# Editing a minibinder against a Saccharopolyspora zinc-binding protein

Our target is an RRQRL motif-containing zinc-binding protein from Saccharopolyspora, or possibly one domain of it: MYDQAQRTLTNVELWDGRNVWCHGRIDGLPAFKWGQAPAGLATLAQLHAATPKLQRRRGQDPYAVLFWWSRRFGRRTANLYRVDQAVPAQPMTPRRHEALFKAYLAHFICRSCGQEQAEYLPTTTWMCPACAKAAGTWEIAA

We start from this 94-residue minibinder: GKAASKKKSASSKEARKSAIFPFAAELLVLYDRLLGSPNSNEEEDKDFEALIEEAMNKAKKILNNDDASEEDLEDLLQELAALYDELQEAIDDQ

Backbone model:
């Protein structure tokens, strides 16, 4: 009854003269569904994943908003930035990659017993459930 | 051909697997930075931790296991990307 495809598509002219359809506006900016953003717009993660790697220029304003649905959190949004205004980011070096790998794995090593766990450790305790229970840390229940 | 399709599929899966791990590690660096911020919000941090925990566990399983489907890898990359944007925006607002 109300799951009608609601947001009337509206036309917006982009910075380069392209006319595209958007799903209305969010925070005053043209809104696009996940996977439907026009070429030349990217989220921060998409800039980060670019080859070569990019990052938002400091102070760069968003041009549009990307939206999608998360099972856990409902509607989510991310800002879209013009790619032609982005700047190069530092590349991934072997030394940086190794440091990131070590930091990642440390989140799986219980600081009390030293055993590598199958699951990510809570940042509030840094302990596996057995060690946290033995230490009397109550917030680990459920 | 069939051989080209199979090789392309395997190459795409390998590319996704090799992207996931560094991305998950960078997310943890961003999250650690947010938690160390003087402006941290306990309710928002708790919501992030649940998402971070789920993503890190999925990444760990992929690190230890070759059985992930293309769909599982794509879903994880999408979730990592969403977390990256949220964390980076939160940090930039500091």
């Amino acid at each position: 009854m109300y799951d009608q495809a609601q947001r009337t598509l509206t036309n917006v002219e982009l910075w380069d003269g392209r006319n595209v359809w958007c799903h209305g506006r969010i925070d005053g900016l043209p809104a696009f569904k996940w996977g439907q953003a026009p070429a030349g717009l990217a989220t921060l993660a998409q800039l980060h994943a670019a080859t070569p790697k990019l990052q938002r220029r400091r102070g760069q304003d968003p041009y549009a908003v990307l939206f999608w649905w998360s099972r856990r959190f409902g509607r989510r949004t991310a800002n879209l930035y013009r790619v032609d205004q982005a700047v190069p980011a530092q590349p991934m070096t072997p030394r940086r990659h190794e440091a990131l790998f070590k930091a990642y794995l440390a989140h799986f090593i219980c600081r009390s017993c030293g055993q590598e766990q199958a699951e990510y450790l809570p940042t509030t305790t840094w302990m596996c459930p057995a060690c946290a229970k033995a230490a009397g840390t109550w917030e680990i229940a459920a | 051909g069939k051989a080209a399709s199979k090789k392309k599929s395997a190459s795409s899966k390998e590319a996704r697997k090799s992207a996931i791990f560094p991305f998950a590690a960078e997310l943890l660096v961003l999250y650690d930075r947010l938690l160390g911020s003087p402006n941290s919000n306990e309710e928002e941090d708790k919501d992030f931790e649940a998402l971070i925990e789920e993503a890190m566990n999925k990444a760990k399983k992929i690190l230890n296991n070759d059985d992930a489907s293309e769909e599982d890898l794509e879903d994880l990359l999408q979730e990592l990307a969403a977390l990256y944007d949220e964390l980076q925006e939160a940090i930039d607002d500091q």

The binder meets the site with three helices. Helix 1 lies against the target's Leu100, Tyr104 and His107. Helix 2 reaches target loops around Arg72 and Tyr120, and helix 3 runs past the target's Trp68, Leu44 and Ala45.

Every structure and binding effect here is computed, and nothing is measured. We compare each variant with the parent, the best design up to that point.

## A81M and E86D

Together, A81M and E86D are predicted to stabilize the complex. On helix 3, Ala81 only grazes the target's Ala45, whereas methionine packs against both Ala45 and Gln46. Asp86, though shorter than glutamate, keeps the salt bridge to the target's Arg76. The added packing is a plausible cause, but the edits arrive together. We keep both.

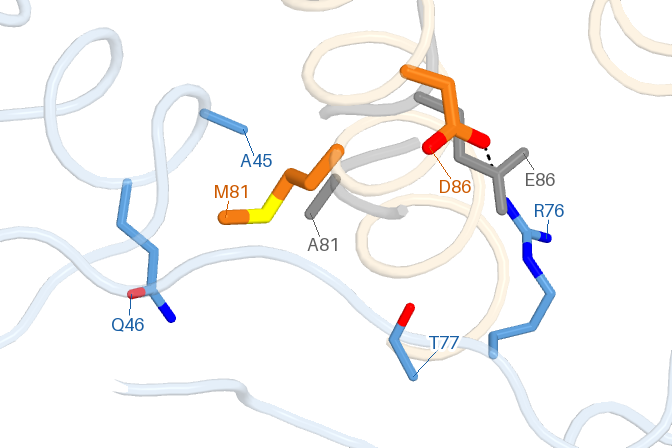
A81M and E86D beside target Ala45, Gln46 and Arg76, with old side chains gray, new ones orange and target residues blue. Here and below, any dashes link polar atoms that lie close in one sampled model; a bond that most other predictions lack is treated as absent in the text.

## P22M, E26R and L28I

With P22M, E26R and L28I on helix 1, predicted affinity falls. Met22 reaches more target surface, but Ile28 loses the target's Tyr120. Glu26 pairs with the target's Arg96, while Arg26 puts positive charge near both Arg96 and Lys53, so repulsion may contribute. The parent stays.

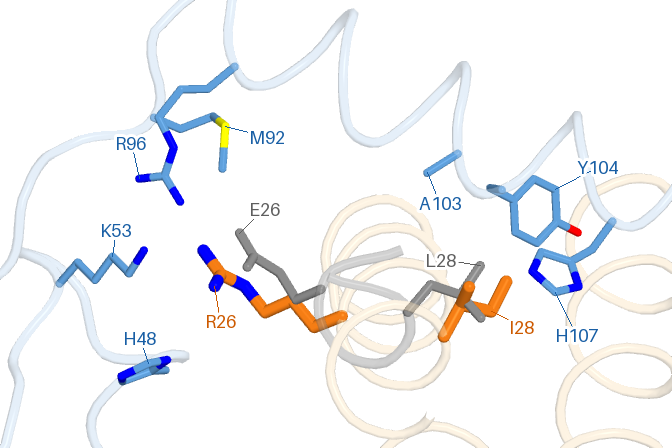
E26R and L28I with target Lys53, Arg96 and His107.

## D85E

D85E alone ranks far lower. The binder's Asp85 hydrogen-bonds to the backbone of target Leu44 and Ala45, and with glutamate no reliable binding arrangement emerges. The charge is unchanged, so the extra methylene probably spoils a close fit. We keep aspartate.

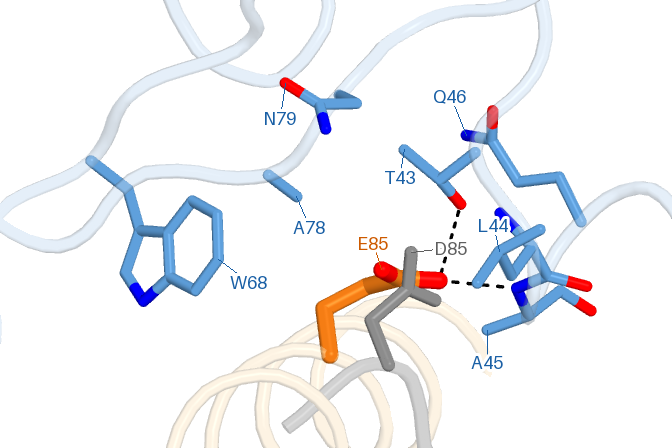
D85E beside target Leu44, Ala45 and Ala78.

## N57D, K60Y and D92G

The variant carrying N57D, K60Y and D92G underperforms in silico. On helix 2, Asp57 still bonds to the target's Tyr120 backbone but stops packing against Glu119. Tyr60 trades lysine's salt bridge with target Glu116 for a hydrogen bond, and Gly92 gives up the bridge to target Arg56. Lost charge pairing could explain the drop, and we discard all three.

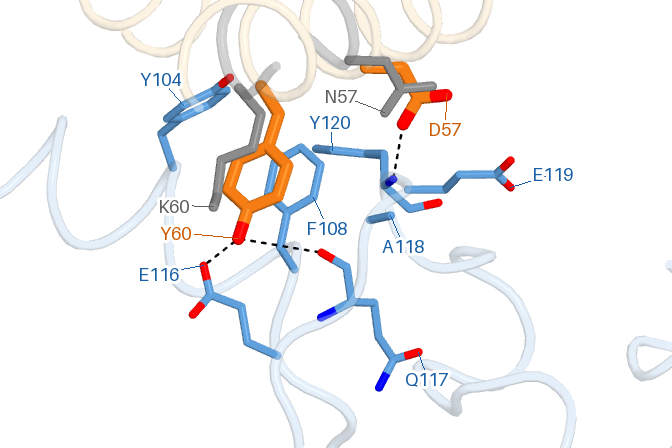
K60Y and N57D near target Glu116, Glu119 and Tyr120.

## E53Y and E89D

Predicted affinity is lower with E53Y and E89D. Tyr53 keeps its contact with the target's Tyr120 and adds a hydrogen bond to Glu119. On helix 3, however, Asp89 loses glutamate's hydrogen bonds to target Asn79 and Tyr81, apparently for lack of reach. Neither edit carries forward.

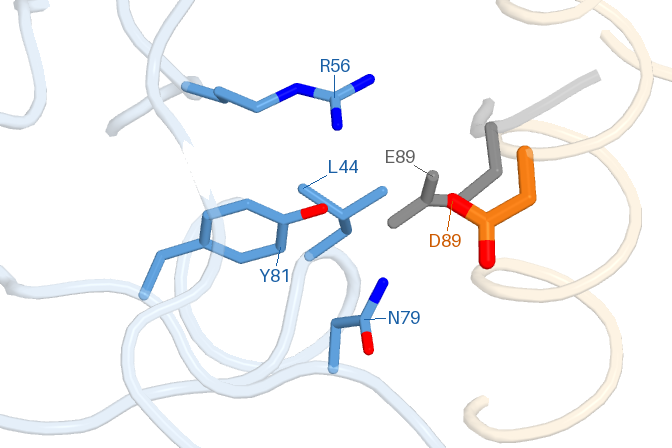
E89D with target Leu44, Arg56, Asn79 and Tyr81.

## V29G and A82L

V29G with A82L is predicted to destabilize the complex. Gly29 loses a light touch on the target's Leu100, and Leu82 rests against target Trp68 just as alanine does. These contacts explain little, though glycine may loosen helix 1, or leucine may be too bulky. The parent stands.

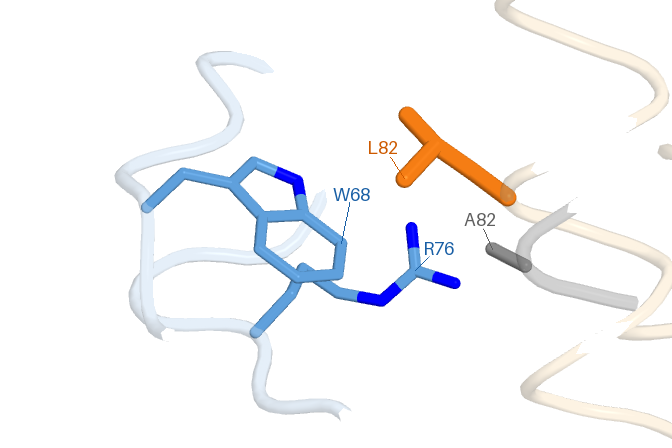
A82L beside target Trp68 and Arg76.

## N57W and Q78H

Combining N57W and Q78H sends predicted affinity sharply down. In the parent, Asn57 bonds to the target's Tyr120 backbone and Gln78 lies against target Trp34. The variant cannot be placed with confidence, so we cannot tell which new ring is responsible. Both edits go.

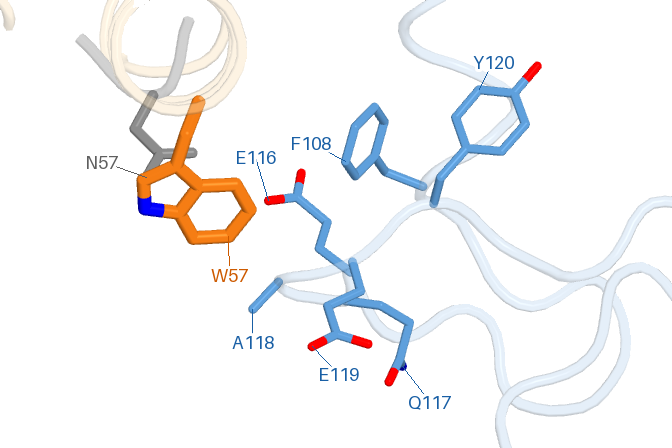
N57W near target Phe108, Glu119 and Tyr120.

## N57Q, A82L and L83Q

N57Q, A82L and L83Q together rank far below the parent. Again there is no trustworthy model of the complex. Glutamine may overshoot Asn57's backbone partner, but we also have leucine back at 82 and a polar replacement for Leu83, which brushes the target's Arg76. We keep none of them.

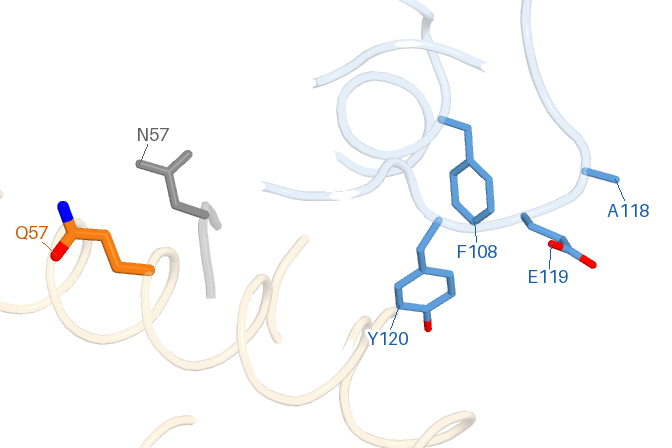
N57Q near target Glu119 and Tyr120.

## E26L and E54N

The pair E26L and E54N underperforms in silico. Leu26 preserves packing on the target's His48 and Leu100 but cannot pair with Arg96. On helix 2, Asn54 loses glutamate's salt bridge to target Arg72. Removing acids that face arginines seems costly here, even though the binder's Asp75 gains a bridge to target Arg71. The parent remains.

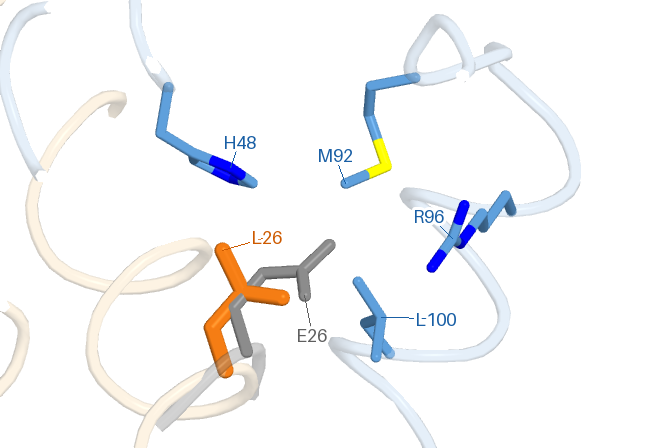
E26L among target His48, Arg96 and Leu100.

## L28V and A82G

With L28V and A82G, predicted affinity rises. Val28 keeps the target's His107 and exchanges Tyr120 for Tyr104, while Gly82 only skims target Trp68. Nearby, the binder's Asp32 gains a hydrogen bond to His107, and its Gln78 now reaches Trp68. Smaller side chains may let the helices settle closer. This becomes our parent.

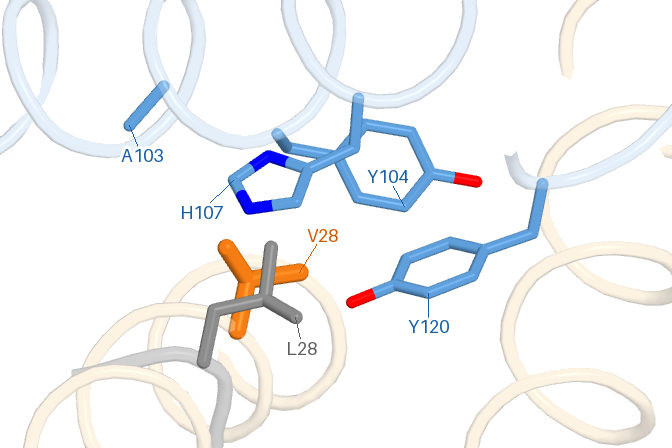
L28V with target Tyr104, His107 and Tyr120.

## M56V and D85N

M56V and D85N leave predicted affinity essentially unchanged. On helix 2, valine gives up methionine's contacts with the target's Tyr104 and picks up Phe108. Asn85 retains the hydrogen bonds to the target's Leu44 and Ala45 backbone. Recalling D85E, we can infer that length matters more than charge at 85, although M56V could mask a cost. We stay with the parent.

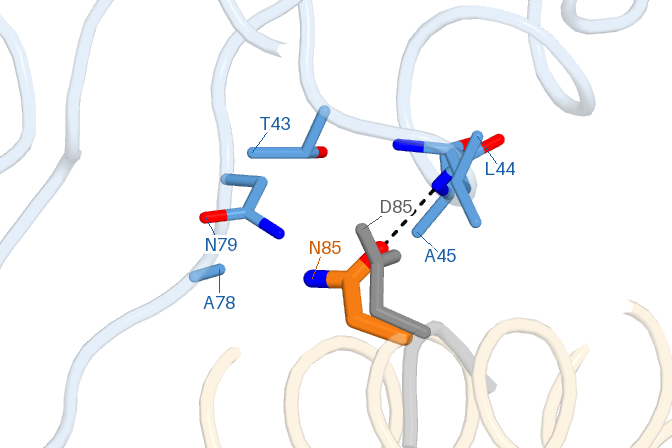
D85N beside target Leu44, Ala45 and Ala78.

## Q78D

On its own, Q78D is predicted to destabilize the complex greatly. The binder's Gln78 lies against target Trp34 and Trp68, but aspartate reaches only Trp34. A short, charged side chain probably suits this aromatic surface poorly, since shedding its water is expensive. Glutamine stays.

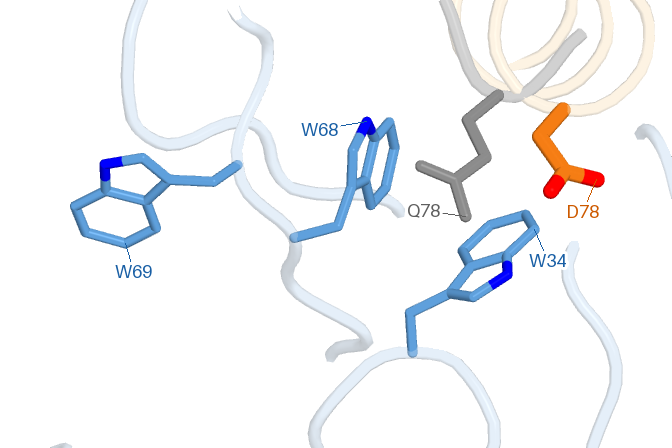
Q78D with target Trp34, Trp68 and Trp69.

## Y31W, K58E and L83I

Y31W, K58E and L83I together rank about level with the parent. Glu58 turns a like-charge encounter with the target's Arg72 into a salt bridge. Meanwhile Trp31 makes no lasting target contact, Ile83 changes little, and the binder loses hydrogen bonds to target His107 and Thr123. Gains and losses may cancel, and the variant is set aside.

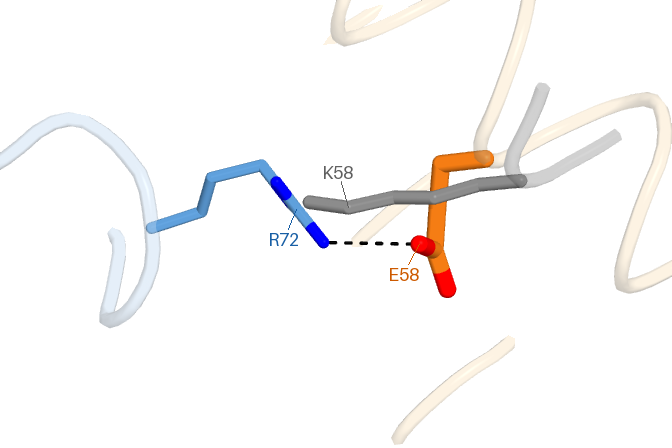
K58E beside target Arg72.

## L51M

The single edit L51M outperforms the parent in silico. Both side chains pack from helix 2 against the target's Phe73, so the contacts alone don't explain the gain. Flexible, unbranched methionine may fit the ring better. We carry it forward.

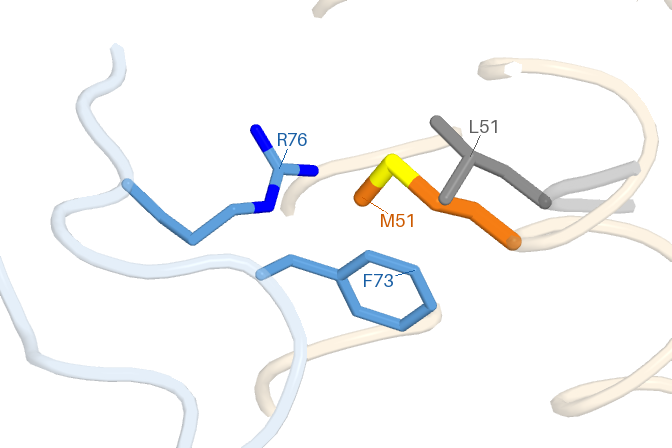
L51M with target Phe73 and Arg76.

## E53A, M56V and K58E

Predicted affinity is higher with E53A, M56V and K58E, all on helix 2. Ala53 still touches the target's Tyr120, Val56 shifts from Tyr104 and Tyr120 to Phe108, and Glu58 pairs with target Arg72. The binder's Glu49 also gains a hydrogen bond to Tyr120, perhaps using space freed at 53 and 56. We have seen M56V and K58E in variants that made no difference, but their companions differed, so E53A cannot take sole credit. All three join the parent.

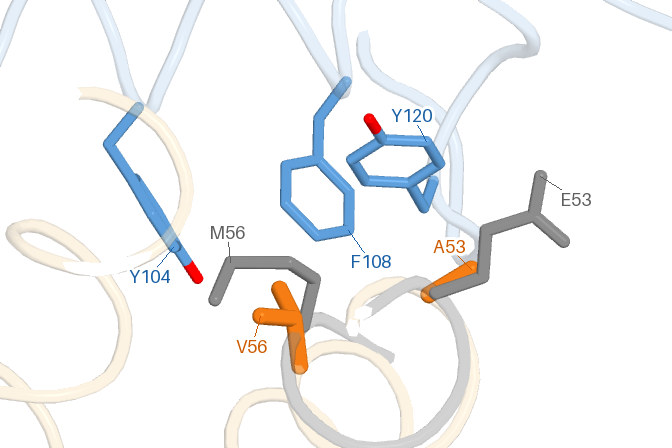
M56V and E53A with target Tyr104, Phe108 and Tyr120.

## S18V and A55V

With S18V and A55V, the ranking hardly moves. Position 18 makes no persistent target contact either way, and Val55 meets the target's Phe73 as alanine does. The binder's Glu58 loses its bridge to target Arg72, suggesting that this pairing is dispensable or its loss is offset. We keep the parent.

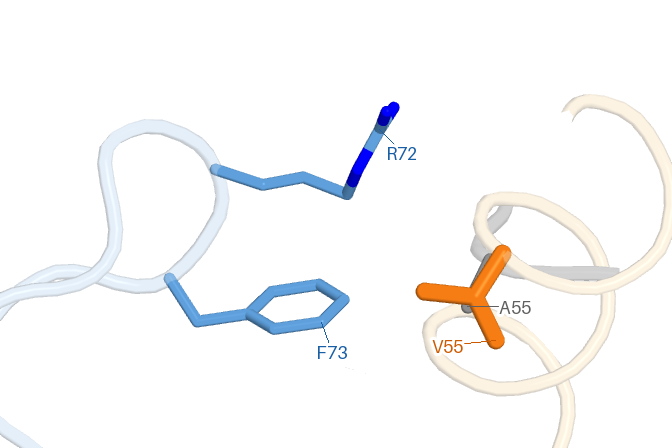
A55V beside target Arg72 and Phe73.

## The final design

The best design carries L28V, L51M, E53A, M56V, K58E, A81M, A82G and E86D. It ranks far higher than the start, with a confidently predicted interface.

Here is its sequence: GKAASKKKSASSKEARKSAIFPFAAELVVLYDRLLGSPNSNEEEDKDFEAMIAEAVNEAKKILNNDDASEEDLEDLLQELMGLYDDLQEAIDDQ

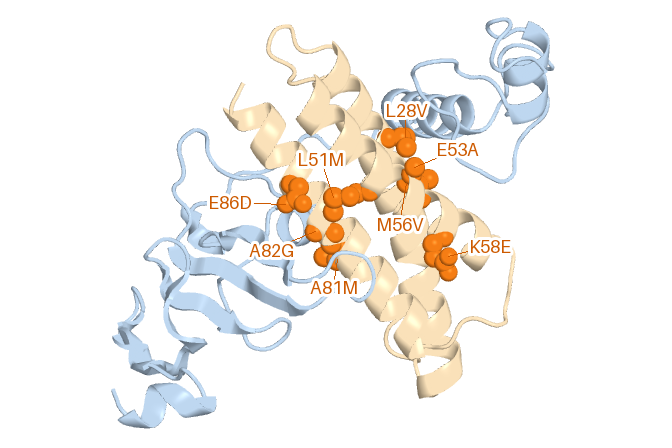
The final complex, with the target pale blue, the binder pale orange and side chains that differ from the start as orange spheres.

## What this target wants

On helix 3, the predictions favor a short hydrogen-bond acceptor at 85, facing the target's Leu44 and Ala45 backbone, and glutamine at 78 against the target's tryptophans. D85E and Q78D are the clearest edits to avoid. On helix 2, they favor methionine at 51 against target Phe73.

The remaining preferences come from combined edits and are less certain. The binder does well with methionine at 81 and small residues at 28, 53 and 82, while its Phe21, Val28 and Val56 cover the target helix bearing Tyr104 and Phe108. Asparagine at 57 looks worth preserving, since both variants with a larger residue there rank far lower, and so does glutamate's reach at 89.

Finally, the predictions favor acids facing the target's arginines, at binder positions 26, 54, 86 and 92 and perhaps 58, with Lys60 opposite target Glu116. They argue against putting positive charge at 26 or bulk at 82.